Target, a carrier domain-containing protein from Hyphomicrobiales: MGRNDEQVKIRGFRIEPGEIAARLLEHPAVGDAVVVAREDGRGEQRLVAYVVAPEAEESDLAGGLRAHLSARLPDYMVPSAFVRLARLPLTVNGKVDRNALAAPDDEAYAHRAYAPPQGEIETALATIWAELLGVERIGRHDNFFELGGHSLLAVQLMSRLWQAQGVELPLMTVFAKPILAALAHEISITLLEQAFERDELQKLLSLGA

Starting antibody Fv: VH: EVQLQESGPSLVKPSQTLSLTCSVTGDISPFGVWSWIRKFPGNKLEYMGYILYSGKTGYHPSLKSRISITRDTSKNQYYLQLNSVTTEDTATYYCARQDSPYWGQGTSVTVSS VL: DIVLTQSPATLSVTPGDSVSLSCRASQSVLKELHWYQQKSHESPRLLIKYASTLESGIPSRFSGSGSGTDFTLSINSVETEDFGMYFCQQQLQKLPTFGGGTKLEIK

A model of the two together, with the target as the first chain:
């Protein structure tokens, strides 16, 4: 487990795949695991987890493992795809044979069930994301960067939020909160602060009722 | 659907203050960017400035010393004041909601003695 | 201070002609560029938003292209109602700016 650790860089973060694999092994259903960085069709490095999970139900595997890792690791360390294997392929030296690891298909990616945007702010944000990202359907749990977002698109996103809503957010907000619903929540807070005096907002937020 | 309509004097004397009102009806939101734009006789458009529901404003740098945009949320009205006008301020004035197709009809203002 | 330079200043055409209007930005505006039409005694009418997206209700003979600093509005087979002023506008910055306009007139 520790001997297969190699640092990789993904979107500017230094990541130890061995740490991710160690956390996967803490899951009761996981008998063995390896995490690698693979290049997607756009040239971006993505984390893919290969797991041996002989007793896990297939319909829950990616979702369950993502939930397990999300509770224990920063978001940028959670793999984009989970691939179930009967066993890890090994070289003659007993090391994981990375060349024998197949590229994940679309079904190997963690399933987040589509949930439509809720409310005016999520709907407006989803419309902007769809146009910027060239994606027909945006769900409230979708991740801006997993859908192809990058720094220039984030600049356009902030500009369009200003023009449509009068909202000014730090550019880093989309990097810290890339999930549509979470970003929409930050927008909602910012709009309330702009519309109401600080004292009134503090009373609304501090009410135990 | 939002509707905007400008109102105010059609004639103002040089050195006076031009005061215009934008009345907004329809689906009123506390959010959005509310703008004043003008078109000069030579068909040039100038973005003058904006106001948010909060009262926060931004103005074109060439107008900052003379312009004031305010609002009355209880009346759903936005106001433009332009001080110390000259004949070069003769234009058609529009209010608009930014990033939308919603523009007022425009009001023509002549600055002349 | 993003300056938008439109060319030509005046374009004289016969109905049925196809035309292209140019807008150049002094620095990149990415795709945050809109096109407006303004006929005599009317308010500006949004035609194209974000360089290439046709606004609802606008005839398909209008189209837009470009990104960065160079943008084009195209009218395929000009109709009589198309004569008037055309303006580009950038909305990358909080304070938008307009181009100087192109007058489309009958030859």
């Amino acid at each position: 487990m520790g001997r297969n650790d190699e640092q990789v860089k993904i979107r500017g973060f230094r990541i130890e795949p061995g740490e991710i694999a160690a956390r996967l092994l803490e899951h009761p259903a996981v008998g063995d695991a390896v995490v690698v960085a693979r290049e997607d069709g756009r040239g971006e490095q993505r984390l893919v987890a290969y797991v041996v999970a002989p007793e896990a139900e297939e319909s829950d595997l990616a979702g369950g493992l993502r939930a397990h890792l999300s509770a224990r690791l920063p978001d940028y360390m959670v793999p984009s795809a989970f691939v179930r294997l009967a066993r890890l392929p090994l070289t003659v030296n007993g090391k994981v044979d990375r060349n024998a690891l197949a590229a994940p298909d679309d079904e190997a990616y963690a399933h987040r069930a589509y949930a439509p945007p809720q409310g005016e702010i999520e709907t407006a944000l989803a419309t902007i994301w769809a146009e910027l990202l060239g994606v027909e359907r945006i769900g409230r749990h979708d991740n801006f960067f997993e859908l192809g977002g990058h720094s220039l698109l984030a600049v356009q996103l902030m500009s369009r939020l200003w023009q449509a809503q009068g909202v000014e957010l730090p550019l880093m907000t989309v990097f810290a909160k890339p999930i549509l619903a979470a970003l929409a929540h930050e927008i909602s807070i910012t709009l309330l602060e702009q519309a109401f005096e600080r004292d009134e907002l503090q009373k609304l937020l501090s009410l135990g009722a | 659907e939002v509707q905007l309509q400008e109102s105010g004097p059609s004639l103002v004397k040089p050195s006076q203050t031009l005061s215009l009102t934008c009345s907004v009806t329809g689906d009123i939101s506390p959010f959005g960017v509310w703008s004043w734009i003008r078109k000069f006789p030579g068909n040039k458009l100038e973005y003058m400035g904006y106001i948010l529901y909060s009262g926060k404003t931004g103005y074109h740098p060439s107008l900052k010393s003379r312009i004031s945009i305010t609002r009355d949320t209880s009346k759903n009205q936005y106001y433009l004041q332009l001080n110390s006008v000259t004949t070069e301020d003769t234009a058609t004035y529009y209010c608009a909601r930014q990033d939308s197709p919603y523009w007022g009809q425009g009001t023509s203002v002549t600055v002349s003695s | 201070d993003i300056v938008l330079t439109q060319s030509p200043a005046t374009l004289s055409v016969t109905p049925g002609d196809s035309v292209s209007l140019s807008c150049r930005a002094s620095q990149s505006v990415l795709k945050e560029l809109h096109w407006y039409q303004q006929k005599s005694h009317e308010s500006p009418r949004l035609l194209i938003k974000y360089a290439s997206t046709l606004e609802s209700g606008i005839p398909s003979r209008f189209s837009g292209s470009g990104s960065g600093t160079d943008f084009t509005l195209s009218i395929n087979s000009v109709e009589t109602e198309d004569f008037g002023m055309y303006f580009c506008q950038q909305q990358l910055q909080k304070l938008p700016t307009f181009g100087g306009g192109t007058k489309l007139e009958i030859k």

The starting site ran along the target helix bearing Q156, R160, W162 and Q163, through a loop holding E168, to a second helix bearing L191 and Q194. Numbering is sequential along each chain. Binder residues are marked heavy or light, and unmarked residues belong to the target. All structures and binding effects were computed, with none measured.

## Trial 1

Adding heavy F31I/G32Y and light L30T was predicted to weaken binding. Heavy I31 kept L191 and reached E120 and Q165, but heavy Y32 lost the glycine's backbone hydrogen bond to Q165, and light T30 lost L152. Those losses may have outweighed the gains.

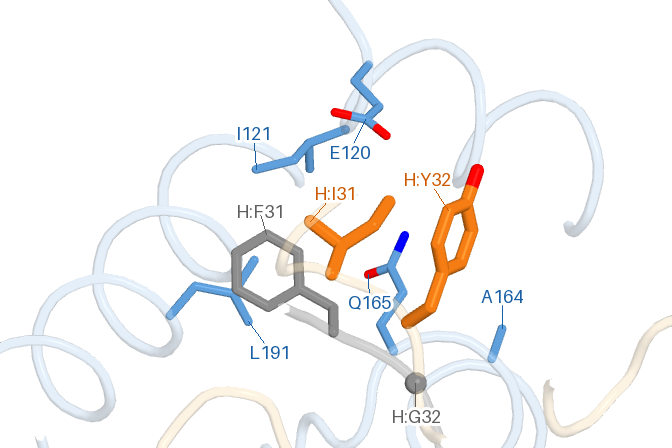
Heavy F31I/G32Y near E120, Q165 and L191, with old side chains gray, new ones orange and target residues blue. Only one of the repeated predictions is pictured each time, with dashes for its possible hydrogen bonds; a bond that most other predictions lack is treated as absent in the text.

## Trial 2

Heavy S54G left the Fv a stronger predicted binder. Serine had rested against Q194 from CDR-H2, whereas glycine hydrogen-bonded to it through the backbone. Removing the side chain probably let the loop approach more closely. This variant became the parent sequence, the base for further swaps.

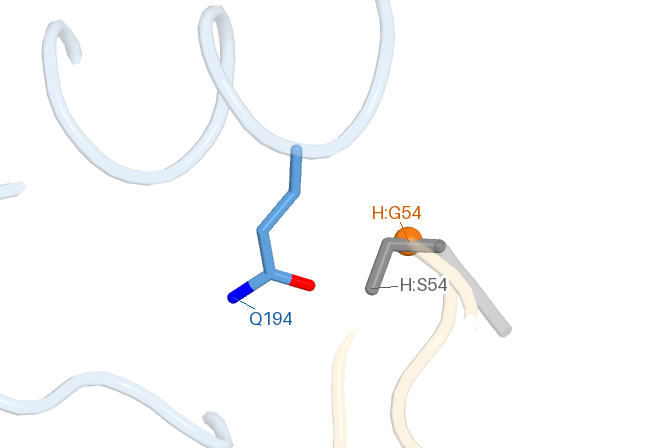
Heavy S54G beside Q194.

## Trial 3

Relative to the parent sequence, heavy G54Y/D99Q with light E32L/Y50I was predicted to bind far worse. Heavy Y54 traded the new hydrogen bond for packing, and light L32 lost both a salt bridge to R160 and a hydrogen bond to Q156. Wider contact from heavy Q99 and light I50 apparently could not compensate.

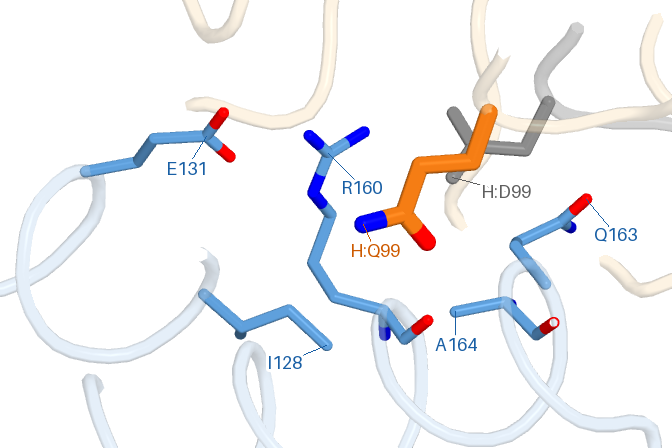
Heavy D99Q near R160, Q163 and A164.

## Trial 4

With heavy Y50S/L52F/Y53Q/D99N, the complex was expected to be much less stable. Heavy F52 stayed on W162, but the small heavy S50 no longer reached it, plausibly leaving the indole poorly covered. Backbone hydrogen bonds from heavy G32 and G54 also disappeared.

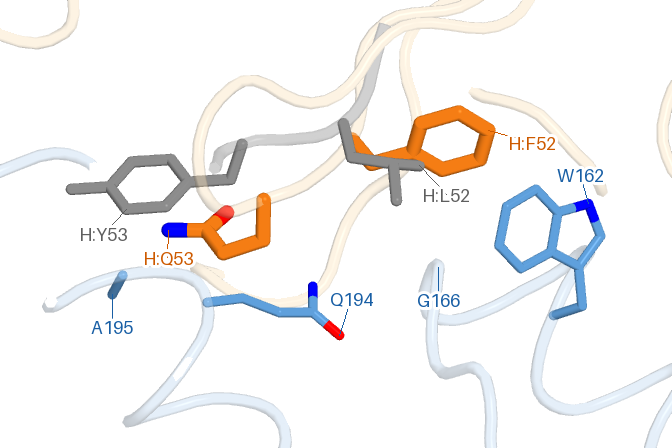
Heavy Y53Q/L52F near W162, G166, Q194 and A195.

## Trial 5

Adding heavy Y53R and light L30F/Q91V was predicted to tighten binding. Heavy Y53 had only leaned on A195. The long, positive arginine also bonded to the A195 backbone, lay against F196 and formed a salt bridge with E200, while heavy G54 paired backbones with Q194 and A195. The light swaps kept their contacts, so arginine seemed the likeliest contributor, though it was not isolated. All three entered the parent sequence.

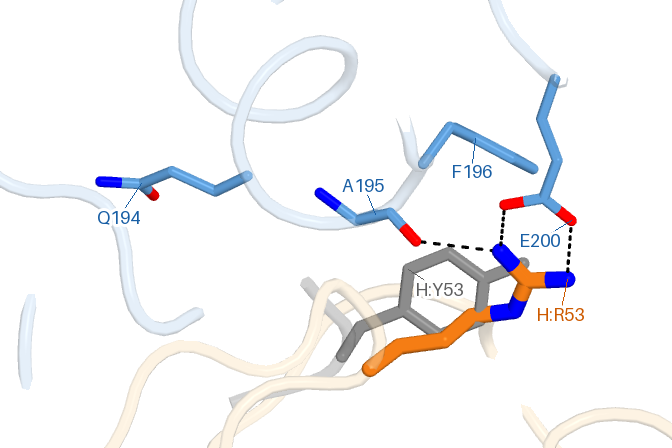
Heavy Y53R near A195, F196 and E200.

## Trial 6

Heavy L52F/D99R with light L92W left the Fv about as good a binder in the prediction. Heavy F52 kept the leucine's partners, W162 and Q194. Heavy R99 moved from Q163 to bond with the A164 backbone, and light W92 added V155 and Q156. Lost hydrogen bonds from heavy G32 and Q98 may have offset this. The parent sequence stayed unchanged.

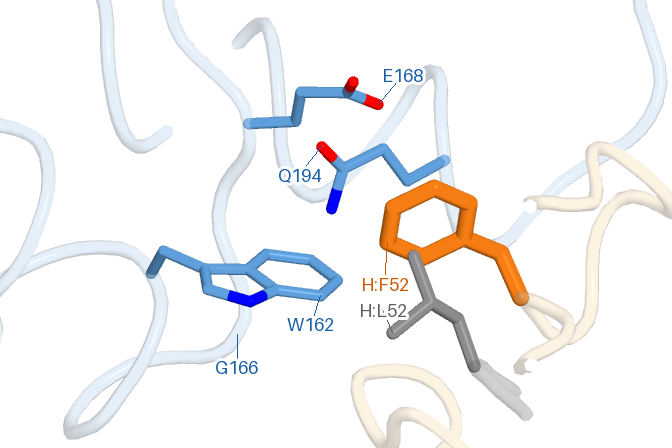
Heavy L52F near W162 and Q194.

## Trial 7

Compared with the parent sequence, heavy P30I/L52F/D99N with light Y50Q was predicted to bind better. Heavy I30 added A195 to the proline's F196 contact, and heavy N99 shifted from Q163 to Q165 and G166. Light Q50 stayed against R160, and its amide gained a hydrogen bond to Q163. Heavy Y50 also bonded to E168, although heavy G32 and Q98 lost their hydrogen bonds. No single swap could be credited, and all four were carried forward.

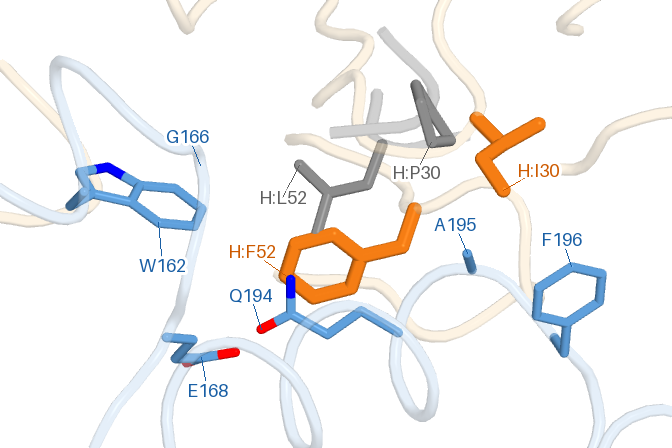
Heavy L52F/P30I near W162, Q194, A195 and F196.

## Trial 8

Once the binder acquired heavy R53Q/Q98L and light F30W, the modelled complex was less stable. Heavy L98 kept W162 and light W30 added V155. However, the shorter, neutral heavy Q53 lost F196, the E200 salt bridge and the bond to the A195 backbone, the most plausible cost.

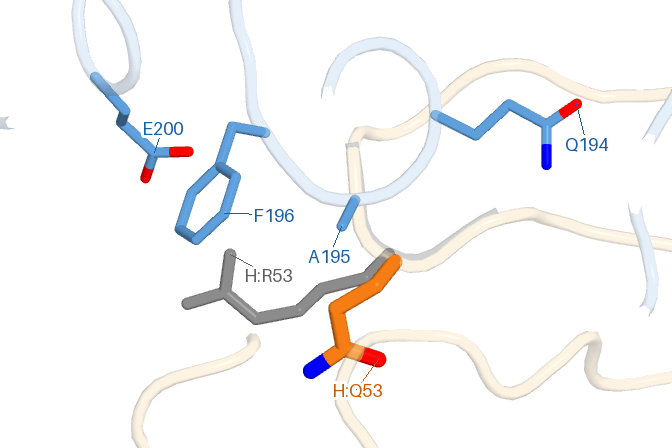
Heavy R53Q near A195, F196 and E200.

## Trial 9

Adding heavy G54Y/Q98E/S100G was predicted to weaken binding greatly. Heavy Y54 reached F196 but lost the backbone bond to A195, and heavy R53 came off F196, suggesting crowding. In CDR-H3, the charged heavy E98 left W162, and heavy G100 made no lasting contact.

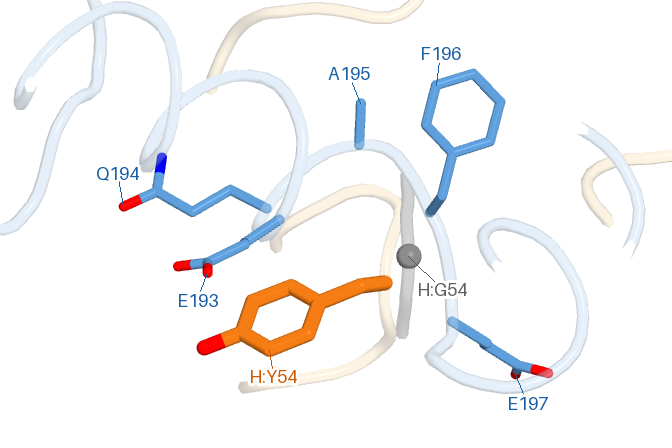
Heavy G54Y near Q194, A195 and F196.

## Trial 10

Heavy I30Y with light L92F/K94W left the Fv a much weaker predicted binder, in a shifted pose. Light K94 had lain against W162, bonded to it through the backbone and paired its charge with E168; tryptophan kept none of this. Heavy Y30 lost A195 and F196, and light F92's closer contact with V155 seemed little compensation.

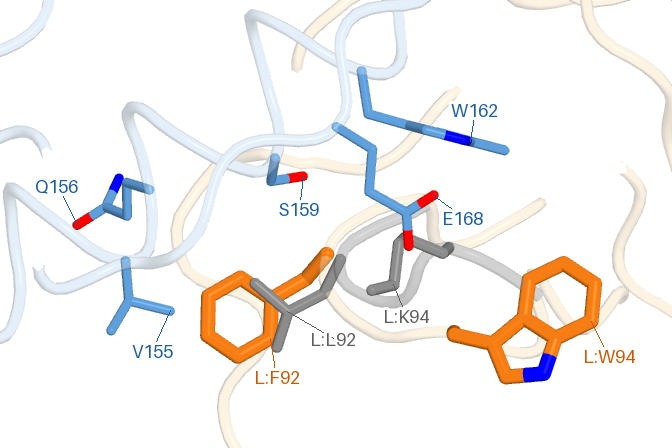
Light K94W/L92F near V155, W162 and E168.

## Trial 11

Against the parent sequence, heavy I30R/F31W/V33T/N99S was expected to bind far worse. Heavy R30 left A195 and F196, heavy W31 kept L191 but lost L192 and A195, and heavy T33 only grazed W162 and G166. CDR-H1 thus shed much of its nonpolar packing, which heavy S99's new hydrogen bond to Q163 apparently could not replace.

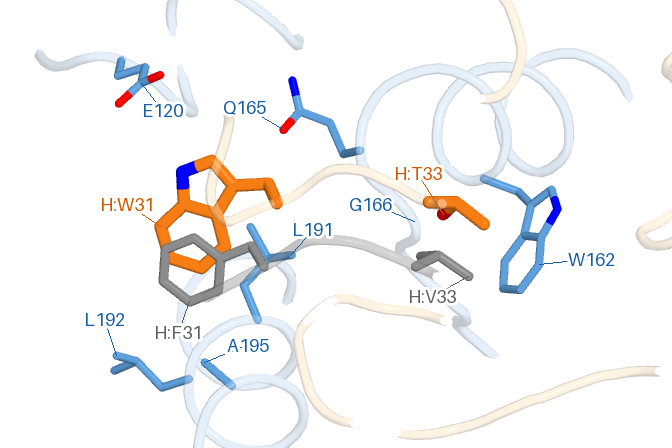
Heavy F31W/V33T near W162, G166, L191, L192 and A195.

## Trial 12

With light L92Y alone, the complex was expected to be less stable. Leucine had only brushed V155 and S159, whereas tyrosine packed against V155 and bonded to S159 through its backbone. Yet light E32 and Q50 both lost hydrogen bonds to Q163, so the local gain may have come at their expense.

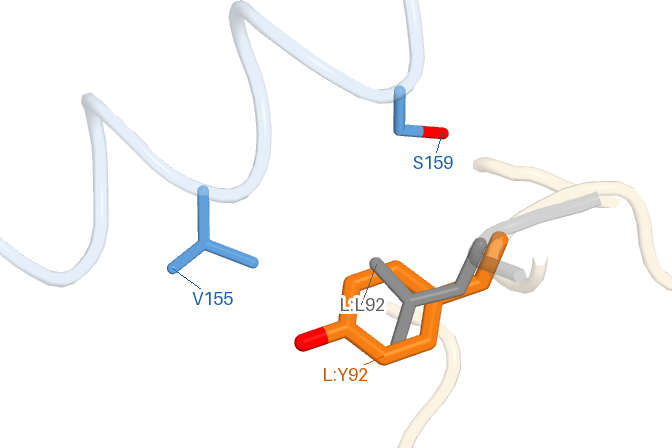
Light L92Y near V155 and S159.

## Trial 13

Adding heavy G54S and light F30P/E32R/L92W was predicted to make binding far weaker. No reliable pose emerged, so contacts could not explain the result. Light R32 would put a positive charge where glutamate had paired with R160, making repulsion one possible cause.

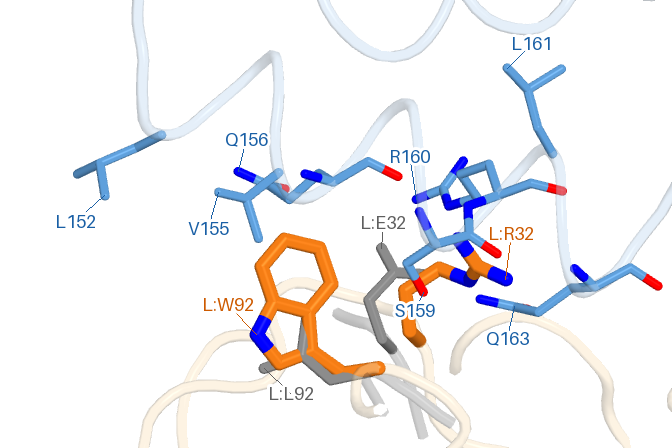
Light E32R/L92W near V155, Q156, S159 and R160, with the variant laid onto the earlier design's pose.

## Trial 14

Light F30L/E32N/Q93T left the Fv a weaker predicted binder. Light L30 still met Q156, and light T93 remained marginal at W162. The neutral light N32 kept the hydrogen bond to Q163 but lost the R160 salt bridge, and light Q50 also left R160, pointing to that arginine as the likely cost.

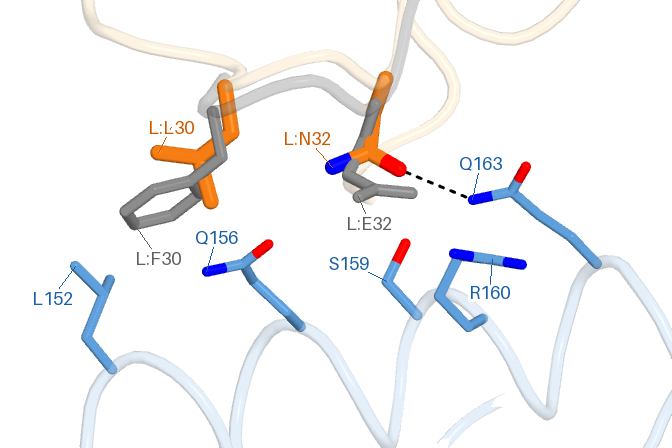
Light E32N/F30L near Q156, R160 and Q163.

## Trial 15

Relative to the parent sequence, heavy Y50I/F52H with light V91L was predicted to bind far worse. Heavy I50 kept W162 but had no hydroxyl for E168, and the more polar heavy H52 slid off W162. Light L91 added a backbone bond to Q163, but the pose shifted and heavy I30 lost A195 and F196.

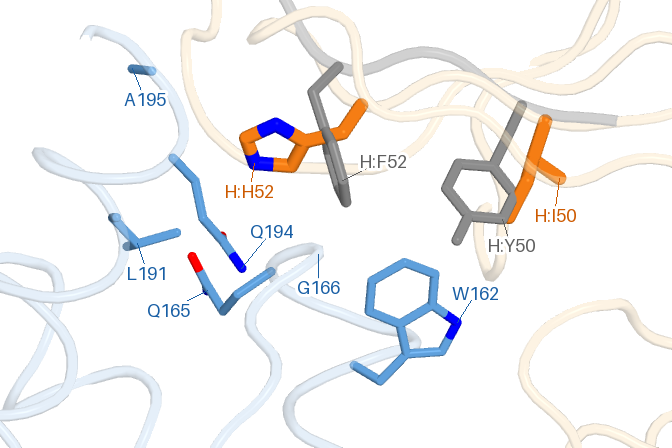
Heavy F52H/Y50I near W162, G166 and Q194, with the old binder laid onto the new pose.

## Trial 16

Given heavy Y50F/R53N/G54T and light F30L, the computed complex was much less stable. Without a dependable pose, the cause remained uncertain. The swaps removed the hydroxyl that had bonded to E168, the charge that had paired with E200, and the glycine beside Q194 and A195.

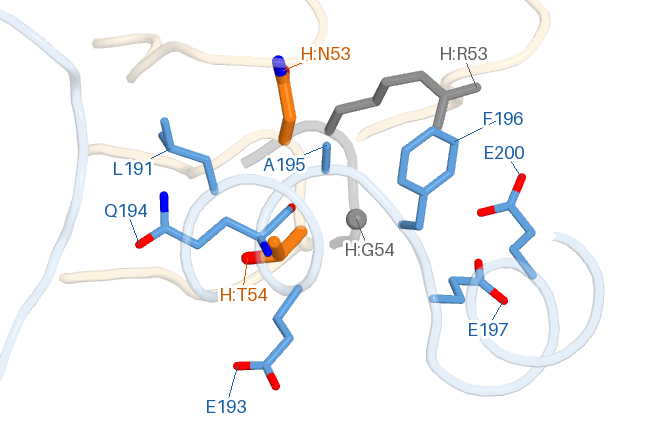
Heavy G54T/R53N near Q194, A195 and E200, with the variant laid onto the earlier design's pose.

## Trial 17

Adding heavy F52L/G54S and light F30L/E32D was predicted to weaken binding sharply. The shorter light D32 kept the R160 salt bridge but lost Q163. The pose shifted, heavy L52 left W162 and Q194, and heavy S54 lost both backbone bonds. Preserving the charge pair was apparently insufficient.

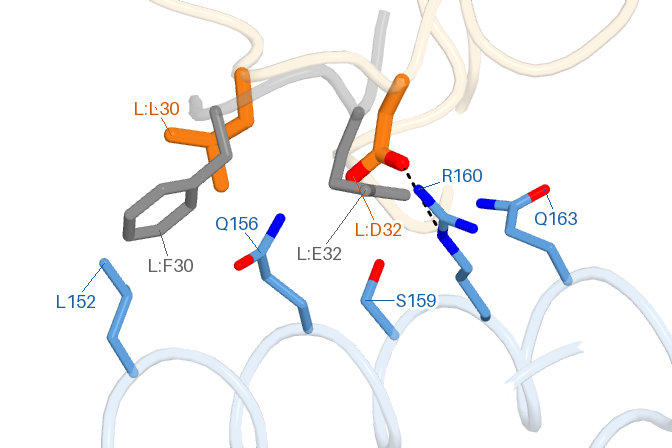
Light E32D/F30L near Q156, R160 and Q163.

## The resulting design

The best design came from trial 7 and carried heavy P30I/L52F/Y53R/S54G/D99N and light L30F/Y50Q/Q91V. It was predicted to bind far better than the start, with a confidently modelled interface.

Final sequence: VH: EVQLQESGPSLVKPSQTLSLTCSVTGDISIFGVWSWIRKFPGNKLEYMGYIFRGGKTGYHPSLKSRISITRDTSKNQYYLQLNSVTTEDTATYYCARQNSPYWGQGTSVTVSS VL: DIVLTQSPATLSVTPGDSVSLSCRASQSVFKELHWYQQKSHESPRLLIKQASTLESGIPSRFSGSGSGTDFTLSINSVETEDFGMYFCQQVLQKLPTFGGGTKLEIK

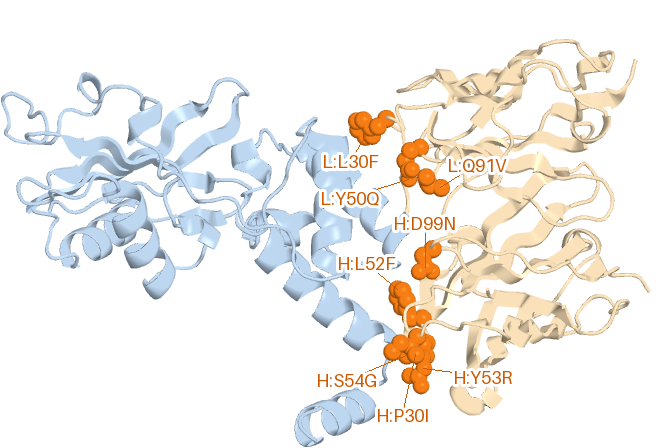
The whole final complex, with the target pale blue, the binder pale orange and side chains that differ from the start as orange spheres.

## What the target wanted

The predictions favored covering W162 with heavy V33, Y50, F52 and Q98 and light K94, and meeting the nonpolar L191, L192, A195 and F196 patch with hydrophobic heavy I30 and F31. Beside that patch, they favored glycine at heavy 54, whose backbone paired with Q194 and A195.

Around this core, they favored complementary charges: heavy R53 for E200, light K94 and heavy K56 for E168, heavy framework R71 for E197, and light E32 for R160. Polar groups on light E32 and Q50 served Q163, as the heavy Y50 hydroxyl served E168. Light F30 covered Q156, and the light V91 backbone bonded to S159.

The predictions disfavored a side chain at heavy 54, tyrosine at light 92, removing charge from heavy 53 or light 32 and 94, and thinning the cover on W162. Only heavy S54G and light L92Y were tested alone, so the other preferences remained inferences from combined swaps.